Designing a minibinder against the hydroxylase CYB_2270

The starting design is a 64-residue minibinder that lies against the Fe2OG dioxygenase domain of CYB_2270, a PKHD-type hydroxylase from Synechococcus sp. All structures and binding effects here are computed, and none is measured by experiment.

Target sequence: LIHSILISCYEAGMSYGTHTDDALMLDRHQLMRTDISFTLFLSAPEDYDGGELKIESSEGEQAYKLPAGALILYPASTLHRVEPVTRGIRYAAVSWVQS

Starting design: MIKIFNLKDQELEKAPLEGDLYAYIIPVPVDDKTILSIIAILPEEVDSISEIDFKKAKVEITDN

Backbone model:
């Protein structure tokens, strides 16, 4: 089961503070458990400044600014953030899956 | 656990649509029981996933 896709758009000055994703989501009248978070990078990394996806793990914090067409998956319970975008526009497709 | 997949490493299926549109279907086996299909709809024909401009594409994701 997969949530409807959301297109994420960060312009200069936008960020997202450290959080986990919701454990339950309502999608089109259906309640789903969100086990895995997905981000598909749509903007090339050279098209924006900042905007790193930072994910906390048992081995410390990791930063991801992947090429367009790269997909990253992590548990929805994982703490993460998006660093401020300071130039350009960061586009990504975001979704969640029940495993 | 963090997993990273590059769509350019996957197989590509092309289906022409009506008008000047093309659908590119990219199945990504993300674990033993889950395949995510990334569907990119473009107004132009491309020969490989590396040629897809994802900012121009209408992107859909489904599990099957």
């Amino acid at each position: 089961l997969i949530h409807s896709i959301l297109i994420s758009c960060y312009e200069a000055g936008m960020s997202y503070g450290t959080h986990t994703d919701d454990a339950l989501m309502l999608d089109r009248h259906q309640l789903m458990r969100t086990d895995i978070s997905f981000t598909l990078f749509l903007s090339a990394p050279e098209d924006y400044d900042g905007g790193e996806l930072k994910i906390e793990s048992s081995e410390g914090e990791q930063a991801y600014k992947l090429p367009a067409g790269a997909l990253i998956l992590y548990p929805a319970s994982t703490l993460h953030r998006v660093e401020p975008v300071t130039r350009g526009i960061r586009y990504a497709a975001v979704s969640w899956v029940q495993s | 656990m963090i997993k990273i997949f590059n769509l350019k490493d996957q197989e590509l299926e092309k289906a022409p649509l009506e008008g000047d549109l093309y659908a590119y279907i990219i199945p990504v086996p993300v674990d033993d029981k889950t395949i995510l299909s990334i569907i990119a709809i473009l107004p132009e024909e491309v020969d490989s996933i590396s040629e897809i401009d994802f900012k121009k594409a209408k992107v859909e994701i489904t599990d099957n």

The binder's first strand pairs with a target strand, with backbone hydrogen bonds from binder K3 and F5 to target L73 and L71, and another from binder L7 to target G69. Binder F54 and K55 sit in a loop near target L42 and Y91, while the binder's last strand meets the target's N-terminus. Every swap below is in the binder and is judged against the running best, initially this design.

Step 1. The swaps are N6->D/S50->A/I61->L. N6 grazes target G69 and A70, S50 makes no lasting contact, and I61 rests on target I2 and I5. Predicted affinity is about unchanged, and the starting design stays. L61 keeps both partners and adds target F38, so this nonpolar patch appears to accept either isomer.

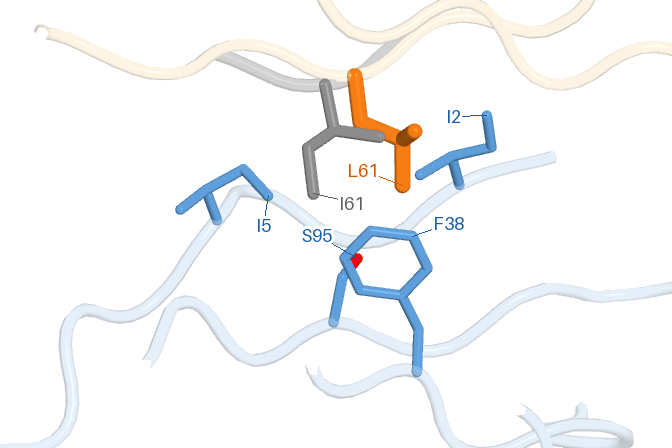
I61->L near target I2, I5 and F38, with the old side chain gray, the new one orange and target residues blue. These views use one predicted model apiece and draw its polar contacts as dashes; only those that persist from model to model count as bonds in the text.

Step 2. In I2->L/F5->M/D63->L, binder I2 lies against target I55, Y64 and I72, and F5 against target L73. D63 touches target L1 and I2 and hydrogen-bonds to the L1 backbone. Computed binding goes down. Binder L2 adds target Y74 and M5 shifts to target L71, but L63 loses the hydrogen bond, one possible cost.

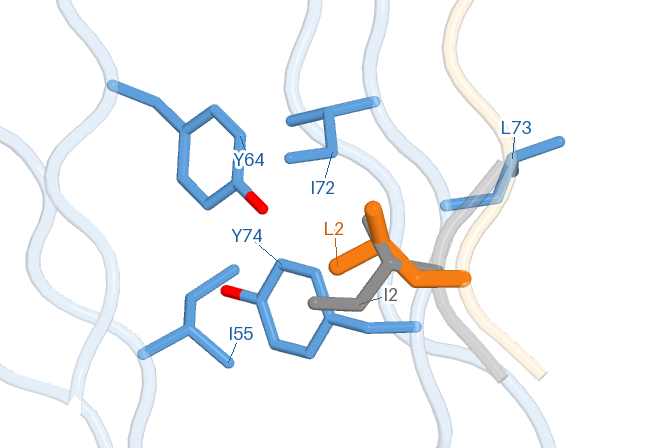
I2->L beside target I55, Y64, I72 and Y74.

Step 3. K55->N/T62->L/D63->L replaces a lysine that touches target S43 and Y91 and forms a salt bridge with target D47, a threonine that brushes target I2, and the same aspartate. The set is predicted to weaken binding. N55 hydrogen-bonds to target S43 but gives up its other partners, and L63 again lacks the backbone bond. Either loss could contribute.

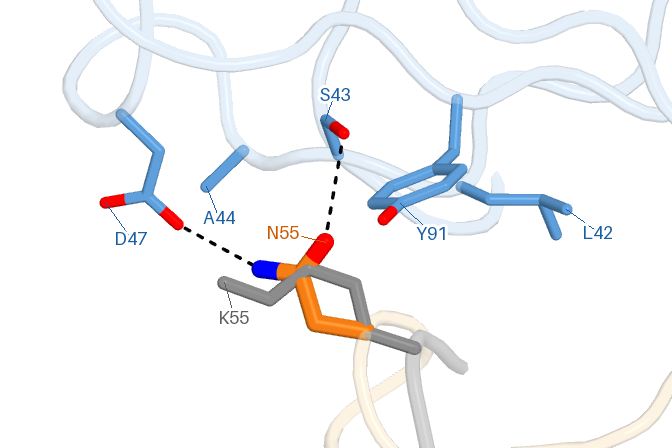
K55->N near target S43, D47 and Y91.

Step 4. I4->F/F54->V/I61->L alters the side chains lying on target Y64, L66 and I72, on target L42 and G69, and on target I2 and I5, respectively. Predicted affinity falls sharply, and the binder cannot be placed reliably. Since L61 was tolerated in step 1, crowding at position 4 or lost aromatic surface at 54 is more suspect.

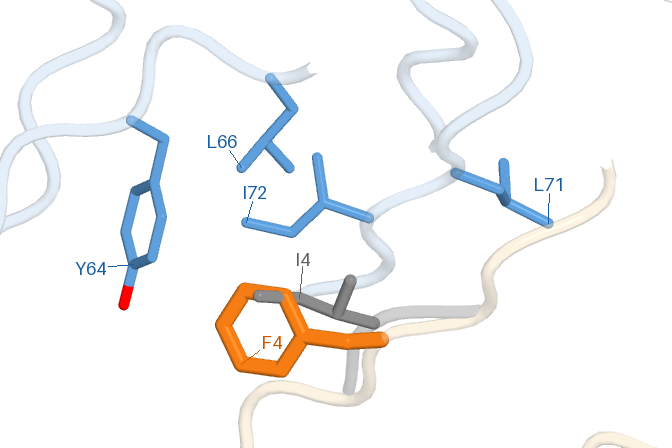
I4->F with target Y64, L66 and I72.

Step 5. L7->I/V30->G changes the leucine against target L40 and G69 and the valine against target L73. The pair is predicted to be very harmful, leaving no dependable model of the complex. Glycine removes a side chain and tends to destabilize strands, while isoleucine's branch near the backbone may fit poorly at position 7.

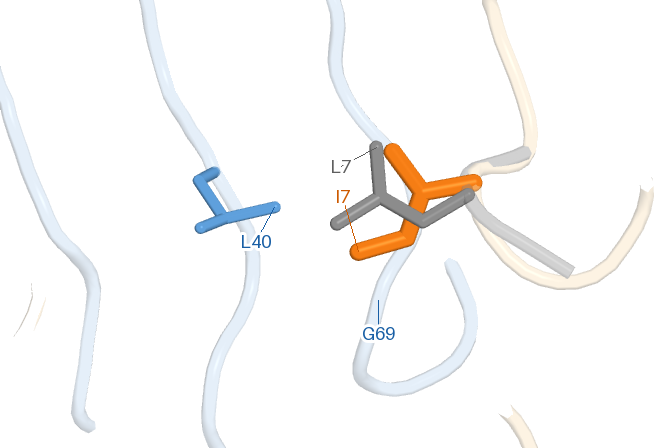
L7->I with target L40 and G69.

Step 6. I2->F/K3->L/K55->M involves the isoleucine beside target I55, Y64 and I72, the lysine backbone-bonded to target L73, and the lysine paired with target D47. Computed binding drops. Binder F2 reaches target Y74, P75 and T78 but leaves I72, and M55 touches target L42 and Y91 without a salt bridge. As with leucine in step 2, binder I4 loses target L66, suggesting that the strand sits differently.

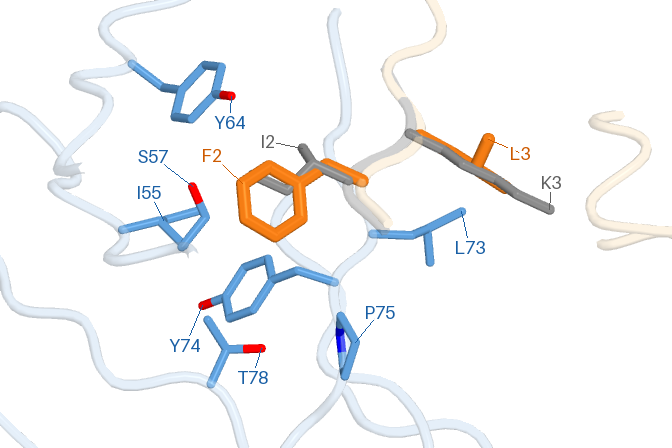
I2->F and K3->L near target I55, Y64, L73 and Y74.

Step 7. The swaps are P29->K/K55->V/V59->I. P29 has no regular target partner, K55 meets target S43, D47 and Y91, and V59 only skims target I5, L40 and L42. Predicted affinity rises greatly, and all three swaps enter the running best. V55 retains target S43 and Y91, so the salt bridge is dispensable here, and the longer I59 settles on target L42. K29 stays off the target, though replacing proline may steady its strand. The credit cannot be divided.

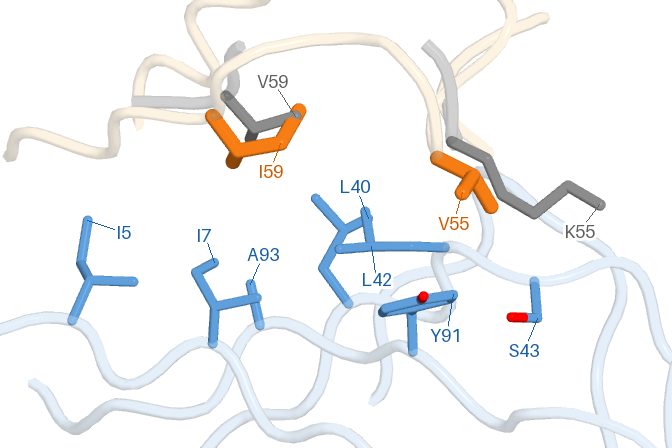
K55->V and V59->I around target L42, S43 and Y91.

Step 8. L7->R/D63->I replaces the leucine on target L40 and G69 and the aspartate now hydrogen-bonded to the backbone of target L1 and I2. These swaps are predicted to weaken binding. R7 holds no lasting contact, and I63 touches target I2 without hydrogen bonding. A charge probably suits the nonpolar site at position 7 poorly, and isoleucine has no polar group to replace the aspartate's.

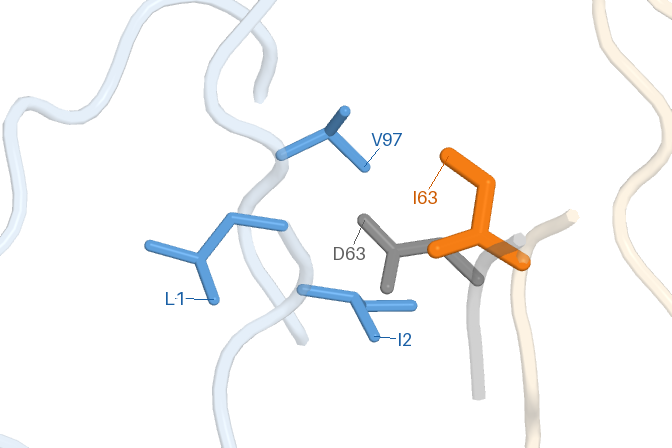
D63->I near target L1, I2 and V97.

Step 9. V30->I/D63->S changes the valine on target L73 and that same aspartate at the target's N-terminus. Computed binding goes up, and both swaps are carried forward. I30 stays on target L73, perhaps covering it more fully. S63 touches target I2, and in later models hydrogen-bonds to the target L1 backbone, so a small polar group may be enough.

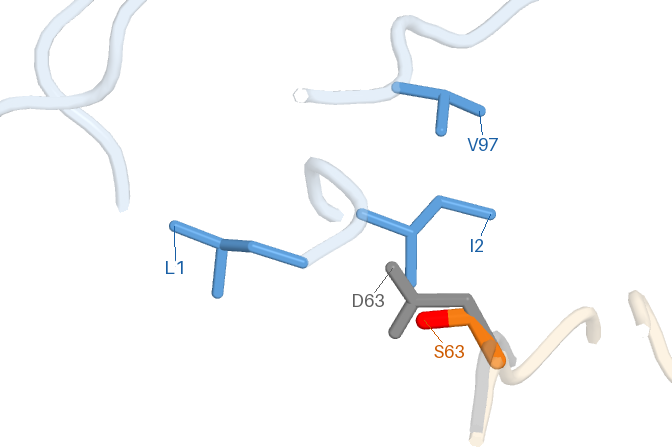
D63->S beside target L1 and I2.

Step 10. In M1->Q/E60->R/I61->V, M1 grazes target L73, Y74 and P75, E60 grazes target I5, and I61 now contacts target I2, I5 and F38. The combination is predicted to be helpful and becomes the running best. All three positions keep their partners, and binder L36 gains target I2. The contacts do little to explain the improvement.

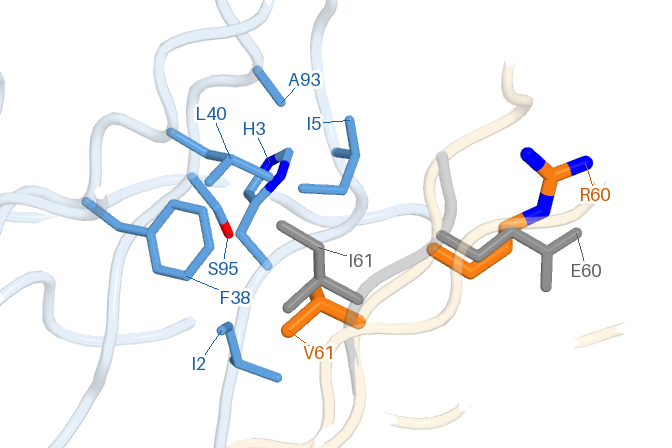
I61->V and E60->R near target I2, I5 and F38.

Step 11. L7->F/I38->L/V61->L involves the leucine on target L40 and G69, the isoleucine on target F38, and the valine on target I2, I5 and F38. Predicted affinity falls steeply. F7 moves to target L71 and loses the backbone bond to G69. Binder L38 shifts to target L40, L61 leaves target I5, and binder L36 leaves target F38. Shape evidently counts even among nonpolar residues, and the earlier tolerance of L61 points toward the other swaps.

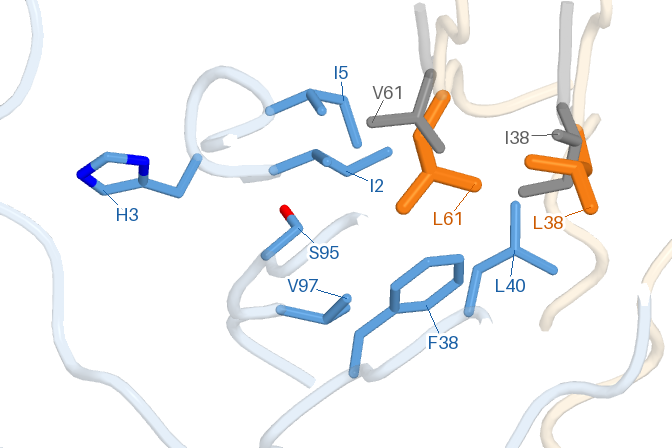
V61->L and I38->L around target I2, I5, F38 and L40.

Step 12. F54->D/V55->L alters the loop where F54 covers target L42, A68 and G69 and V55 meets target L42 and Y91. Computed binding goes far down, with no trustworthy placement of the binder. Putting a charge where an aromatic ring covered nonpolar surface is a likely cause, although L55 may contribute.

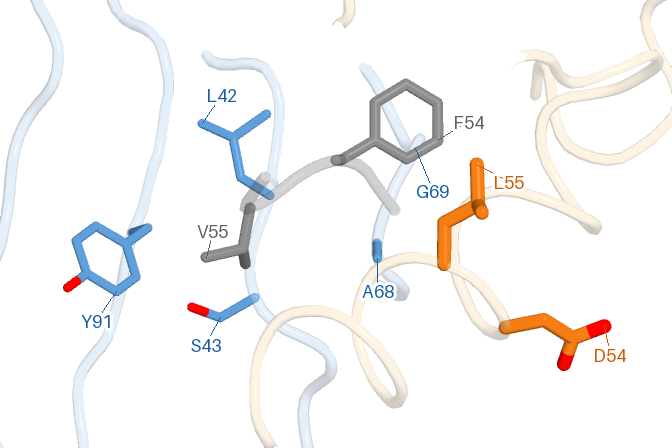
V55->L and F54->D near target L42, A68, G69 and Y91, with the variant laid onto the earlier design's pose.

Step 13. K3->Y/I59->W/S63->I replaces the lysine backbone-bonded to target L73, the isoleucine on target I5 and L42, and the serine bonded to target L1. The set is predicted to weaken binding greatly. Y3 keeps its bond and W59 adds target L40, but I63 loses its bond and turns to target V97. Binder V61 also leaves target I2, so the bulky tryptophan may be displacing the last strand.

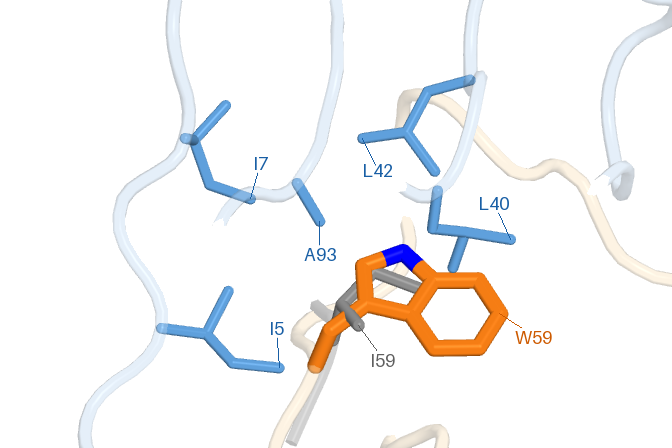
I59->W among target I5, L40 and L42.

Step 14. V28->A/I59->V shortens a valine that brushes target L71 and the isoleucine on target I5 and L42. Predicted affinity drops a long way. A28 still brushes target L71, while V59 only skims its neighbors, as at the start. With step 13, this suggests that position 59 needs an intermediate size, though A28 could also loosen the binder's own fold.

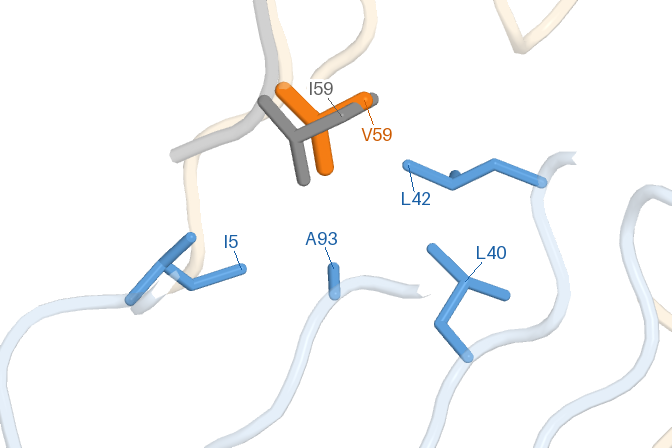
I59->V near target I5, L40 and L42.

Step 15. In K3->V/L36->G/R60->A, K3 pairs with target L73, L36 lies on target I2 and F38, and R60 grazes target I5. The swaps are predicted to be very harmful. V3 keeps the backbone bond and A60 still grazes target I5, but G36 scarcely reaches target I2, and both it and V61 are off target F38. A gap in the nonpolar cluster is the likeliest reason.

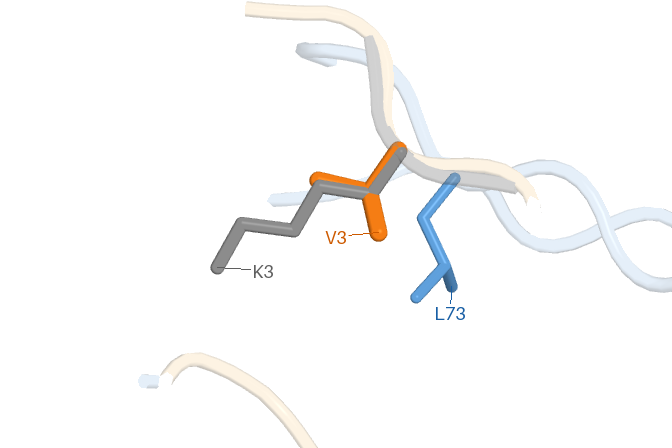
K3->V beside target L73.

Step 16. I2->R/I30->D changes the isoleucines on target I55, Y64 and I72 and on target L73. Computed binding plunges. The binder adopts a different pose, with R2 against target Y10 and Y16 and D30 without a lasting partner. The original site probably cannot offset the cost of burying these charges.

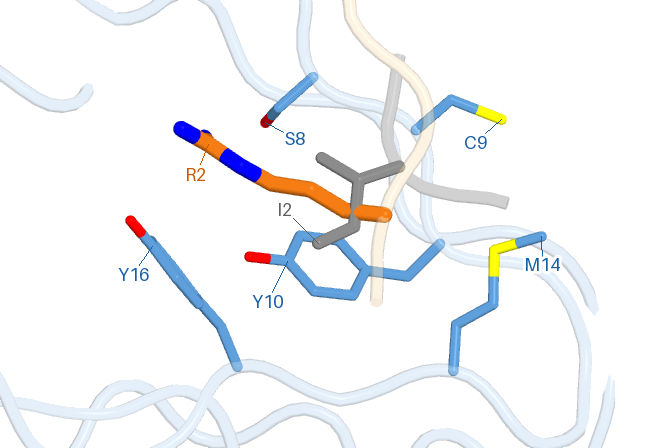
I2->R near target Y10 and Y16, with the old binder laid onto the new pose.

Step 17. K3->R/F54->N/V55->I involves the lysine paired with target L73 and the loop residues covering target L42, A68, G69 and Y91. Predicted affinity falls heavily, and the binder's position becomes uncertain. R3 and I55 are conservative swaps, which makes loss of the ring at 54 the leading suspect.

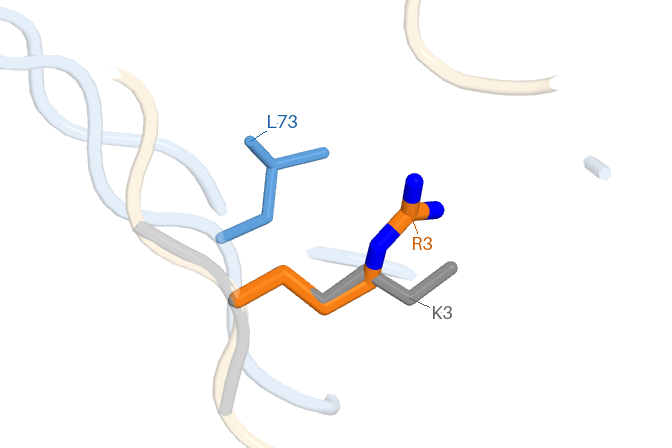
K3->R with target L73.

Step 18. L7->Y/L36->W/F54->N replaces the residues on target L40 and G69, on target I2 and F38, and on target L42, A68 and G69, respectively. This set is predicted to weaken binding severely, and no reliable complex emerges. Larger rings may crowd both leucine sites, but N54 is also present, so the causes cannot be separated.

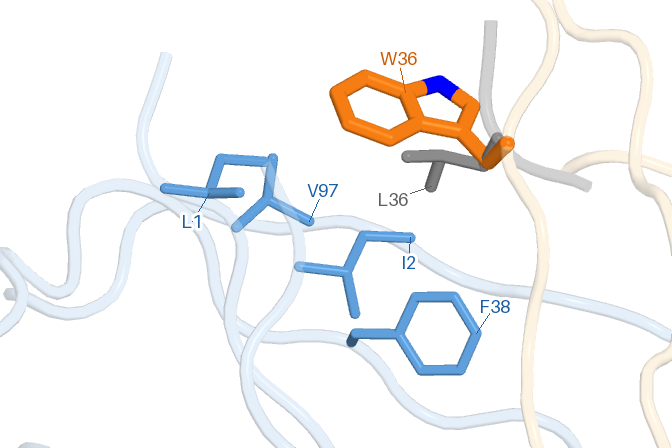
L36->W with target L1, I2, F38 and V97.

The best design overall comes from step 10 and carries M1->Q/P29->K/V30->I/K55->V/V59->I/E60->R/I61->V/D63->S. Its interface is modelled with confidence, and its predicted binding is far stronger than the starting design's.

Final design: QIKIFNLKDQELEKAPLEGDLYAYIIPVKIDDKTILSIIAILPEEVDSISEIDFVKAKIRVTSN

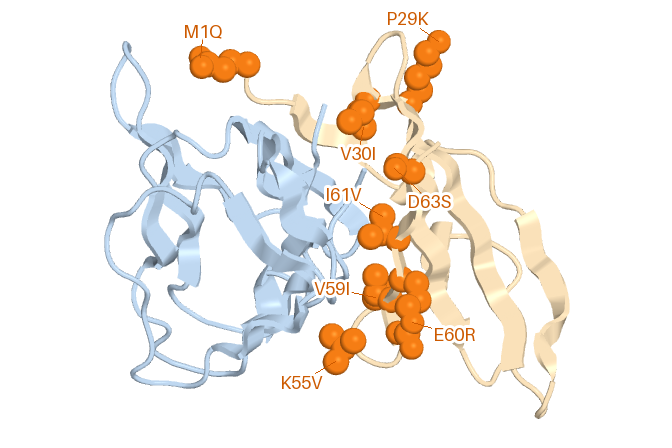
The final complex, with the target pale blue, the binder pale orange and side chains that differ from the start shown as orange spheres.

The predictions favor a binder that pairs its backbone with target G69, L71 and L73 and surrounds that pairing with closely fitted nonpolar side chains. Because the swaps came in groups, each preference is an inference. On the binder, I2 and I4 suit the patch around target Y64 and I72, F5 and I30 cover target L73, and L7 fits target L40 and G69. Binder L36, I38 and V61 cluster on target F38. Around target L42, the models favor an aromatic ring at binder position 54, a compact valine at 55 and isoleucine at 59. At 63 they favor a small polar residue able to bond to the target's N-terminal backbone.

The changes to avoid, by these predictions, are charges at binder positions 2, 7, 30 and 54, glycine at 30 or 36, large rings at 7, 36 or 59, and nonpolar residues at 63. Every variant that replaces binder L7 or F54 is predicted to bind more weakly, so both are best retained.